User: The target is a bacterial tRNA-specific adenosine deaminase.

Target sequence: MTKKETTKLHALDDFCMKKALLLAKRAFRADEVPVGALVVDSSNKVIGRGYNQVEKRKSQRAHAEQLAIEQACKKIGDWRLEGCTLYVTLEPCTMCMGLIKLSRIERVVFGAASPLFGYQLDKNRKSQLYKKGVIKIRKGVGKATAAALLKDFFKNKRM

Starting minibinder: PTEEERAELKYHLALLKEYGEDAEEVIDAANRLVDRIMYGLPEGPEPFPDQTPEQRKEDSFTYAELIRWLEIFIEQ

In silico complex, binder last:
Amino acid sequence: MTKKETTKLHALDDFCMKKALLLAKRAFRADEVPVGALVVDSSNKVIGRGYNQVEKRKSQRAHAEQLAIEQACKKIGDWRLEGCTLYVTLEPCTMCMGLIKLSRIERVVFGAASPLFGYQLDKNRKSQLYKKGVIKIRKGVGKATAAALLKDFFKNKRM
Amino acid sequence: PTEEERAELKYHLALLKEYGEDAEEVIDAANRLVDRIMYGLPEGPEPFPDQTPEQRKEDSFTYAELIRWLEIFIEQ
Repeated sequence: MTKKETTKLHALDDFCMKKALLLAKRAFRADEVPVGALVVDSSNKVIGRGYNQVEKRKSQRAHAEQLAIEQACKKIGDWRLEGCTLYVTLEPCTMCMGLIKLSRIERVVFGAASPLFGYQLDKNRKSQLYKKGVIKIRKGVGKATAAALLKDFFKNKRM
Repeated sequence: PTEEERAELKYHLALLKEYGEDAEEVIDAANRLVDRIMYGLPEGPEPFPDQTPEQRKEDSFTYAELIRWLEIFIEQ
């Protein structure tokens, strides 16, 4: 990619992550871990969106990214999300990265790191799933806002 | 974008450039267009229905962001 093309892509990533952070704020207001996700097609249109609903749905399968992928597949009538980018405010776990790969998502953009549960902790880093060039990854977009939202959520949880 | 979407994008870009960053109503209308095109209205509810007016203003694209987004999206 040229430098000009990279600058345009990064601007589009910033715009999309700003919208994913709105979904994370929605999860926050619903007393859920504040994670939001968007699936965006090659024309830069949102075809799936999700926010964390683990407590509401009583399911670890109700992560923001899983809900966004499910919605995207329903919208296009296909399980294949070729050419799509997933925007998610928190580093995906290994389970979600598996789903992302199986859905043929081309690119993942995420905000805050998840040092305890993120996909980067997988000991099988040489597996086909994490091999460089299989899924393009951009880290740290909207990181400060995403991290602050998570920090505020857990700070406010009293036991 | 469709031919219709491209025409709308160009119309709003011209309005933003004509009236400038102080034209709050033009900025609000451009933000609504961005949301409609990004989320494929009218098939669904308002993308962010639980925002207060203050949150919507804070979470909307700025004048500079709108100019850039519209220019990028028109070129697609």

Expert: All structures and binding outcomes here are predictions, with no measured affinities behind them.

User: What happens with tryptophan in place of Asp59, in the binder's third helix?

Expert: Predicted binding is essentially unchanged, so the starting design remains the running best. Aspartate lies against target Leu22 and forms a salt bridge with Lys25. Tryptophan covers target Lys19, Leu22 and Leu23 and makes a backbone hydrogen bond with Lys19, while binder Glu58 takes over the bridge. Three other binder residues lose Lys19, so gains and losses may cancel.

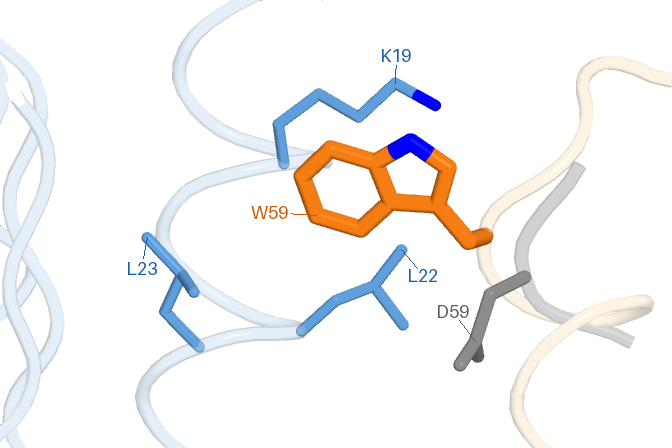
Tryptophan in place of Asp59 near target Lys19, Leu22 and Leu23, with the old side chain gray, the new one orange and target residues blue. Only one of the repeated predictions is pictured each time, with dashes for its possible hydrogen bonds; the description keeps to bonds found in a majority of the models.

User: And lysine in place of Glu75, in the fourth helix?

Expert: This candidate ranks worse. Glutamate pairs with target Lys8, whereas the lysine version cannot be placed reliably on the target. Two facing positive charges probably repel.

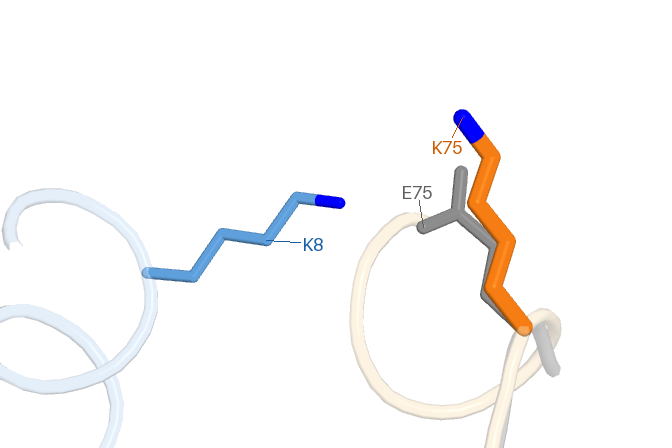
Lysine in place of Glu75, with target Lys8.

User: What about aspartate in place of Pro45, in a binder loop?

Expert: The predicted effect is positive, and this becomes the running best. Proline only grazes target Arg49, aspartate keeps no consistent contact, and binder Phe48 loses target Lys19. The contacts don't explain the gain, though an added negative charge may suit this lysine- and arginine-rich surface.

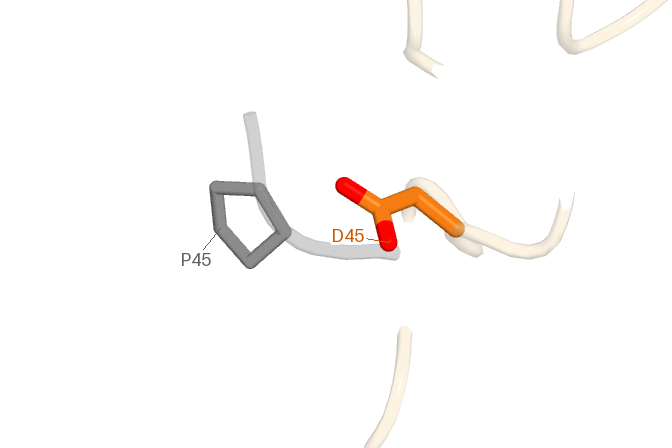
Aspartate in place of Pro45, with no target residue close enough to draw.

User: With Asp45 carried forward, how does histidine in place of Phe73 fare?

Expert: Predicted binding is reduced. From the fourth helix, phenylalanine rests against target Leu12 and Asn44; the smaller, more polar histidine just brushes Leu12. Binder Ile37 trades packing against target Lys45 for a backbone hydrogen bond, and the links from binder Glu5 to Lys45 and binder Ser60 to target Lys18 disappear.

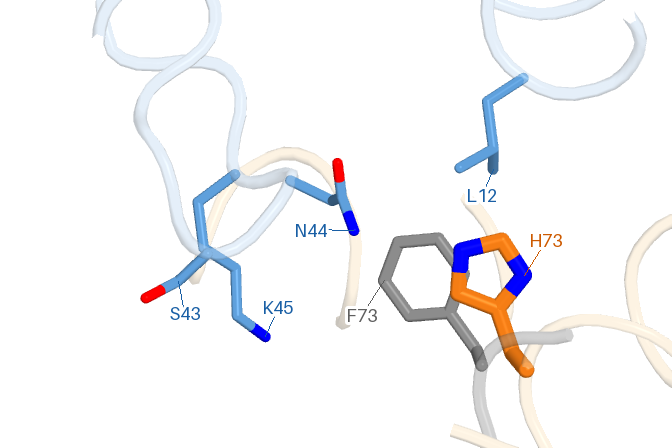
Histidine in place of Phe73, near target Leu12 and Asn44.

User: What does glutamine in place of Phe61 do, in the loop before the fourth helix?

Expert: It ranks far worse. Phenylalanine nestles among target Phe15, Lys18 and Lys19, and glutamine keeps only the first two. Binder Glu65 and Arg68 also leave Phe15, and new contacts elsewhere don't compensate. The ring probably suits both the aromatic neighbor and the lysines' hydrocarbon stems.

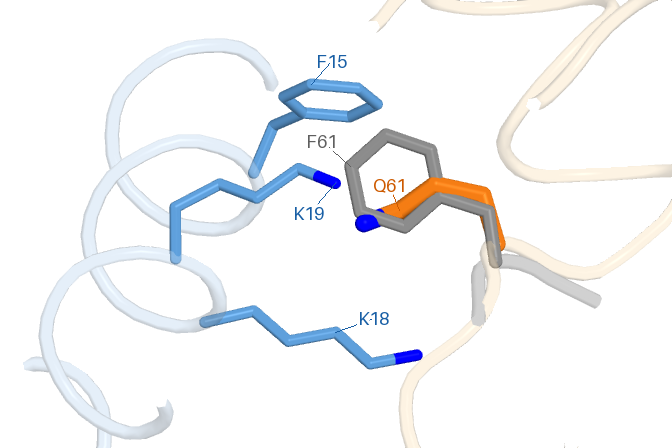
Glutamine in place of Phe61, with target Phe15, Lys18 and Lys19.

User: How about lysine in place of Glu65, in the fourth helix?

Expert: The edit is computed to be strongly unfavorable. Glutamate lies along target Phe15 and forms a salt bridge with Lys18. With lysine, no dependable binding arrangement emerges, plausibly because attraction turns into repulsion.

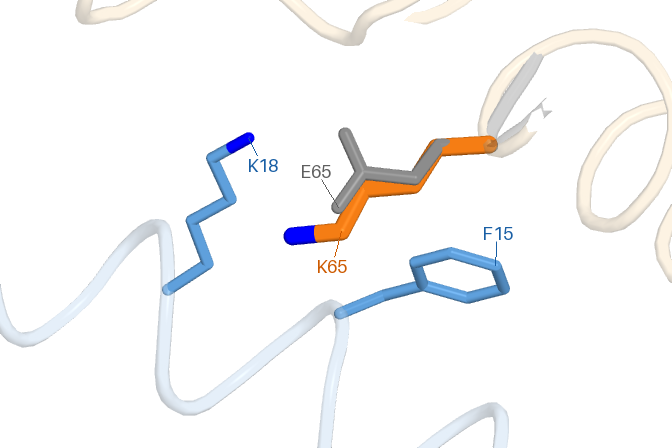
Lysine in place of Glu65, laid onto the earlier pose beside target Phe15 and Lys18.

User: And tyrosine in place of Phe61?

Expert: It ranks about level, so the running best keeps phenylalanine. Tyrosine preserves the contacts with target Phe15, Lys18 and Lys19 and adds a hydrogen bond to the Phe15 backbone, without clear benefit in this candidate.

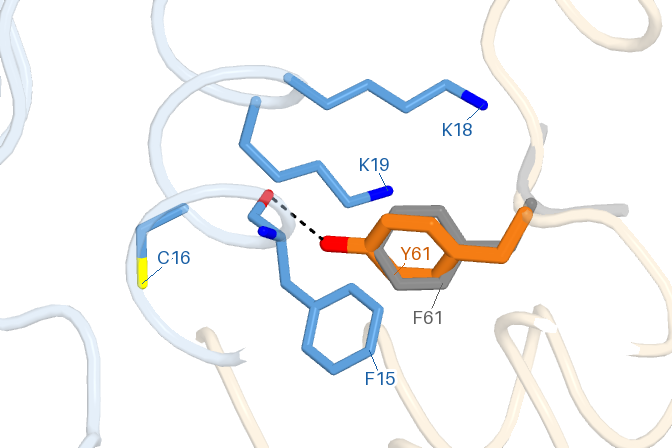
Tyrosine in place of Phe61, among target Phe15, Cys16, Lys18 and Lys19.

User: What about leucine in place of Glu65?

Expert: Predicted binding is greatly reduced. Leucine could in principle sit against target Phe15 as glutamate does, but it cannot pair with Lys18, and the binder's placement becomes uncertain. Repulsion alone therefore seems insufficient to explain the lysine result.

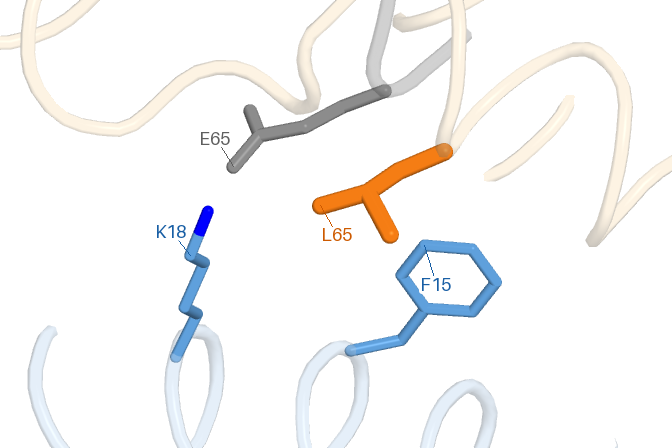
Leucine in place of Glu65, with target Phe15 and Lys18.

User: And leucine in place of Phe61?

Expert: This candidate ranks far worse. Leucine only skims target Phe15 and Lys18 and misses Lys19, all of which phenylalanine reaches. Binder Phe73 also loses target Leu12. The site appears to need a broad aromatic ring, beyond simple hydrophobicity.

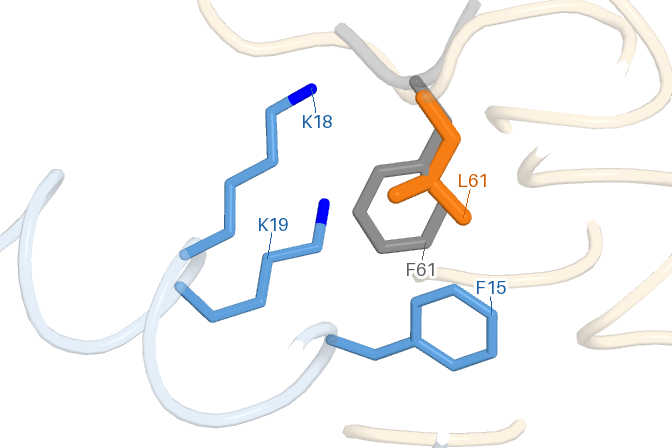
Leucine in place of Phe61, near target Phe15, Lys18 and Lys19.

User: What happens with asparagine in place of Trp69, in the fourth helix?

Expert: The predicted effect is strongly negative. Tryptophan presses against target Phe15, while the asparagine version has no well-defined position on the target. A small polar amide probably cannot replace that large ring surface.

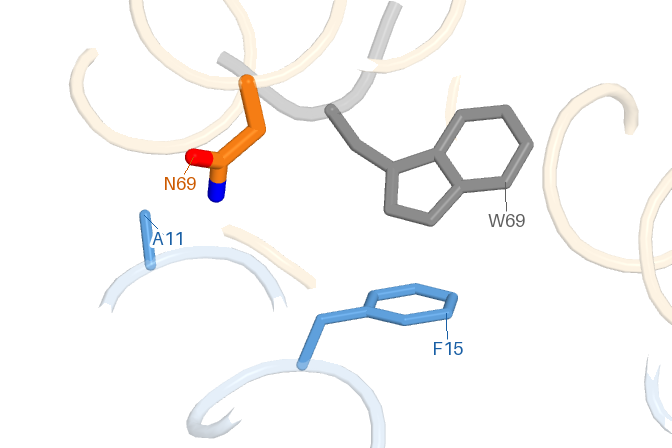
Asparagine in place of Trp69, with target Ala11 and Phe15.

User: How does alanine in place of Glu65 fare?

Expert: It ranks far worse. Alanine hardly reaches target Phe15, and the salt bridge to Lys18 is gone. All three replacements remove the acid, which suggests that this charge pair is central.

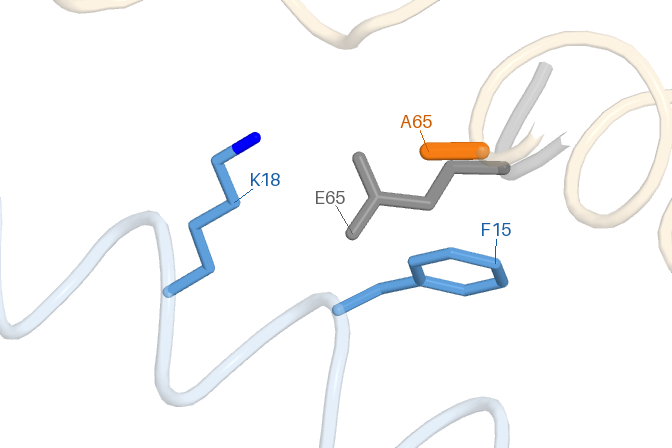
Alanine in place of Glu65, with target Phe15 and Lys18.

User: What about leucine in place of Phe73?

Expert: Predicted binding is sharply reduced. Leucine holds neither of phenylalanine's contacts, target Leu12 and Asn44. The interface also shifts: binder Val34 and Met38 meet target Phe15, while binder Glu65 leaves it. Like histidine, leucine may be too small to fill this site.

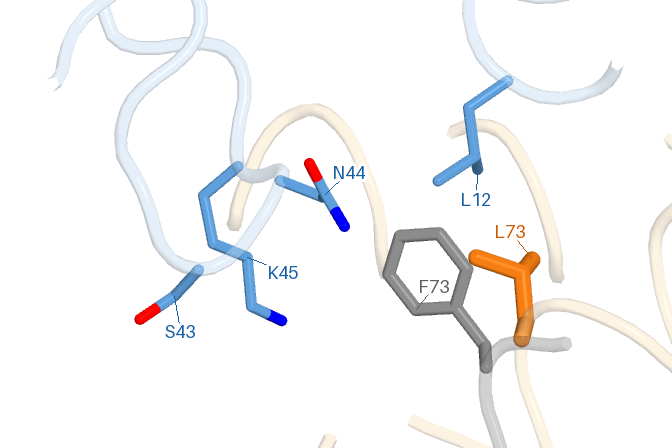
Leucine in place of Phe73, near target Leu12 and Asn44.

User: And aspartate in place of Glu5, in the first helix?

Expert: This is computed to be unfavorable. Glutamate's salt bridge to target Lys45 vanishes with nothing lasting in exchange, and binder Ile37 no longer leans on that lysine. Aspartate has the same charge but is one carbon shorter, so reach is the likely problem.

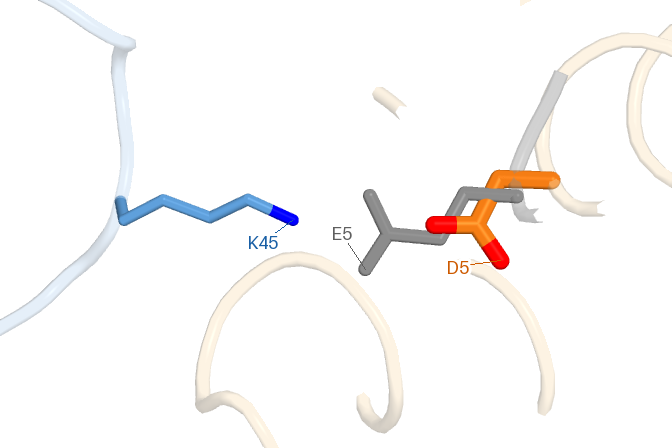
Aspartate in place of Glu5, with target Lys45.

User: What does tyrosine in place of Phe48 do, in the loop after the second helix?

Expert: Predicted binding is improved, making this the running best. Phenylalanine touches target Leu22 and Leu23; tyrosine keeps both and also reaches Arg26 and Arg49. Binder Glu58 gains a salt bridge with target Lys25. A ring with a polar tip plausibly suits a hydrophobic patch edged by arginines.

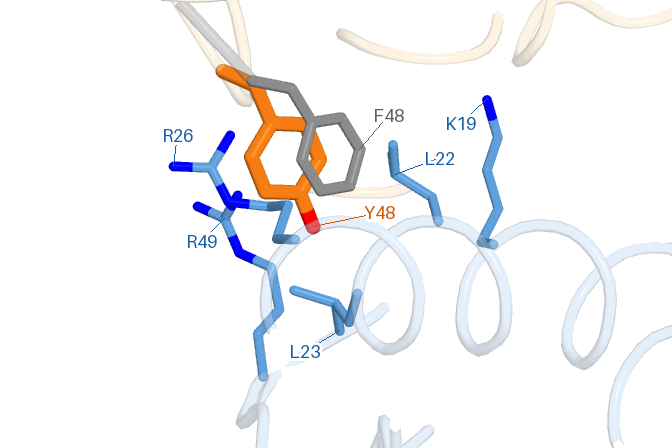
Tyrosine in place of Phe48, with target Leu22, Leu23, Arg26 and Arg49.

User: With Asp45 and Tyr48 present, what about tyrosine in place of Phe61?

Expert: This time it ranks better and becomes the running best. As before, it keeps the ring contacts with target Phe15, Lys18 and Lys19 and adds a hydrogen bond to the Phe15 backbone. That bond may help, but the contacts don't explain why the gain appears only alongside Tyr48.

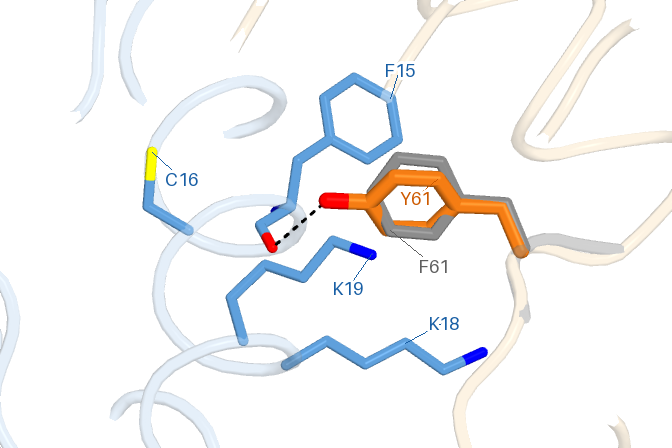
Tyrosine in place of Phe61, with target Phe15, Cys16, Lys18 and Lys19.

User: And asparagine in place of Asp59?

Expert: The predicted effect is negative. Asparagine stays against target Leu22, but the salt bridge with Lys25 becomes a neutral hydrogen bond. Binder Tyr48 also loses its contact with target Arg26 and a hydrogen bond to Arg49. The charge probably helps here; tryptophan may have offset its loss with wider packing.

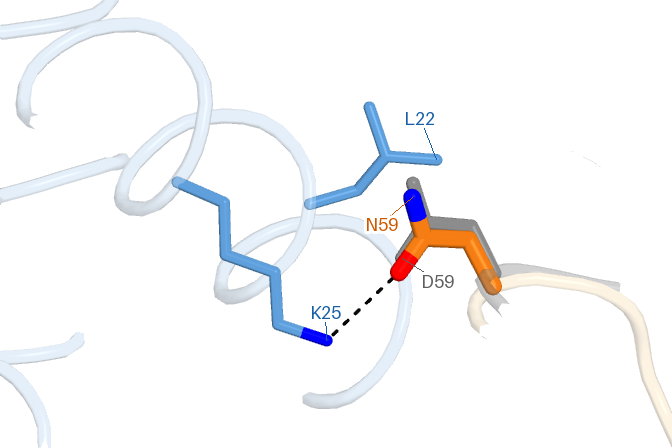
Asparagine in place of Asp59, with target Leu22 and Lys25.

User: Which design is best overall?

Expert: The one carrying Asp45, Tyr48 and Tyr61. It ranks far better than the start, and its interface is predicted with confidence.

Final sequence: PTEEERAELKYHLALLKEYGEDAEEVIDAANRLVDRIMYGLPEGDEPYPDQTPEQRKEDSYTYAELIRWLEIFIEQ

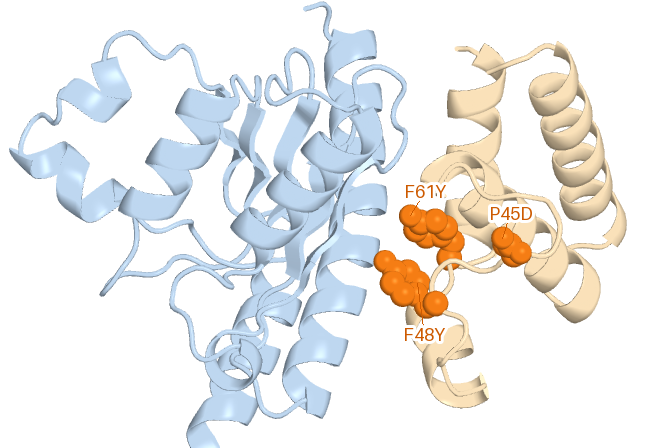
The final complex, with the target pale blue, the binder pale orange and side chains that differ from the start as orange spheres.

User: What does this target want from a binder?

Expert: The predictions favor large aromatic side chains on its hydrophobic patches. Binder position 61 needs phenylalanine or tyrosine beside target Phe15, with tyrosine ahead when Tyr48 is present. Binder Trp69 covers the same target ring, binder Phe73 meets target Leu12 and Asn44, and binder Tyr48 spans two leucines and two arginines.

They also favor acids facing the target's lysines, above all binder Glu65 opposite Lys18. Binder Glu5 supplies the reach to Lys45, and binder Asp59 pairs with Lys25. Binder Asp45 is favored without any lasting contact.

The edits to avoid, on these predictions, are shrinking the rings at binder positions 61, 69 and 73, removing the acid at 65, shortening it at 5, turning it into an amide at 59, or reversing its charge at 75.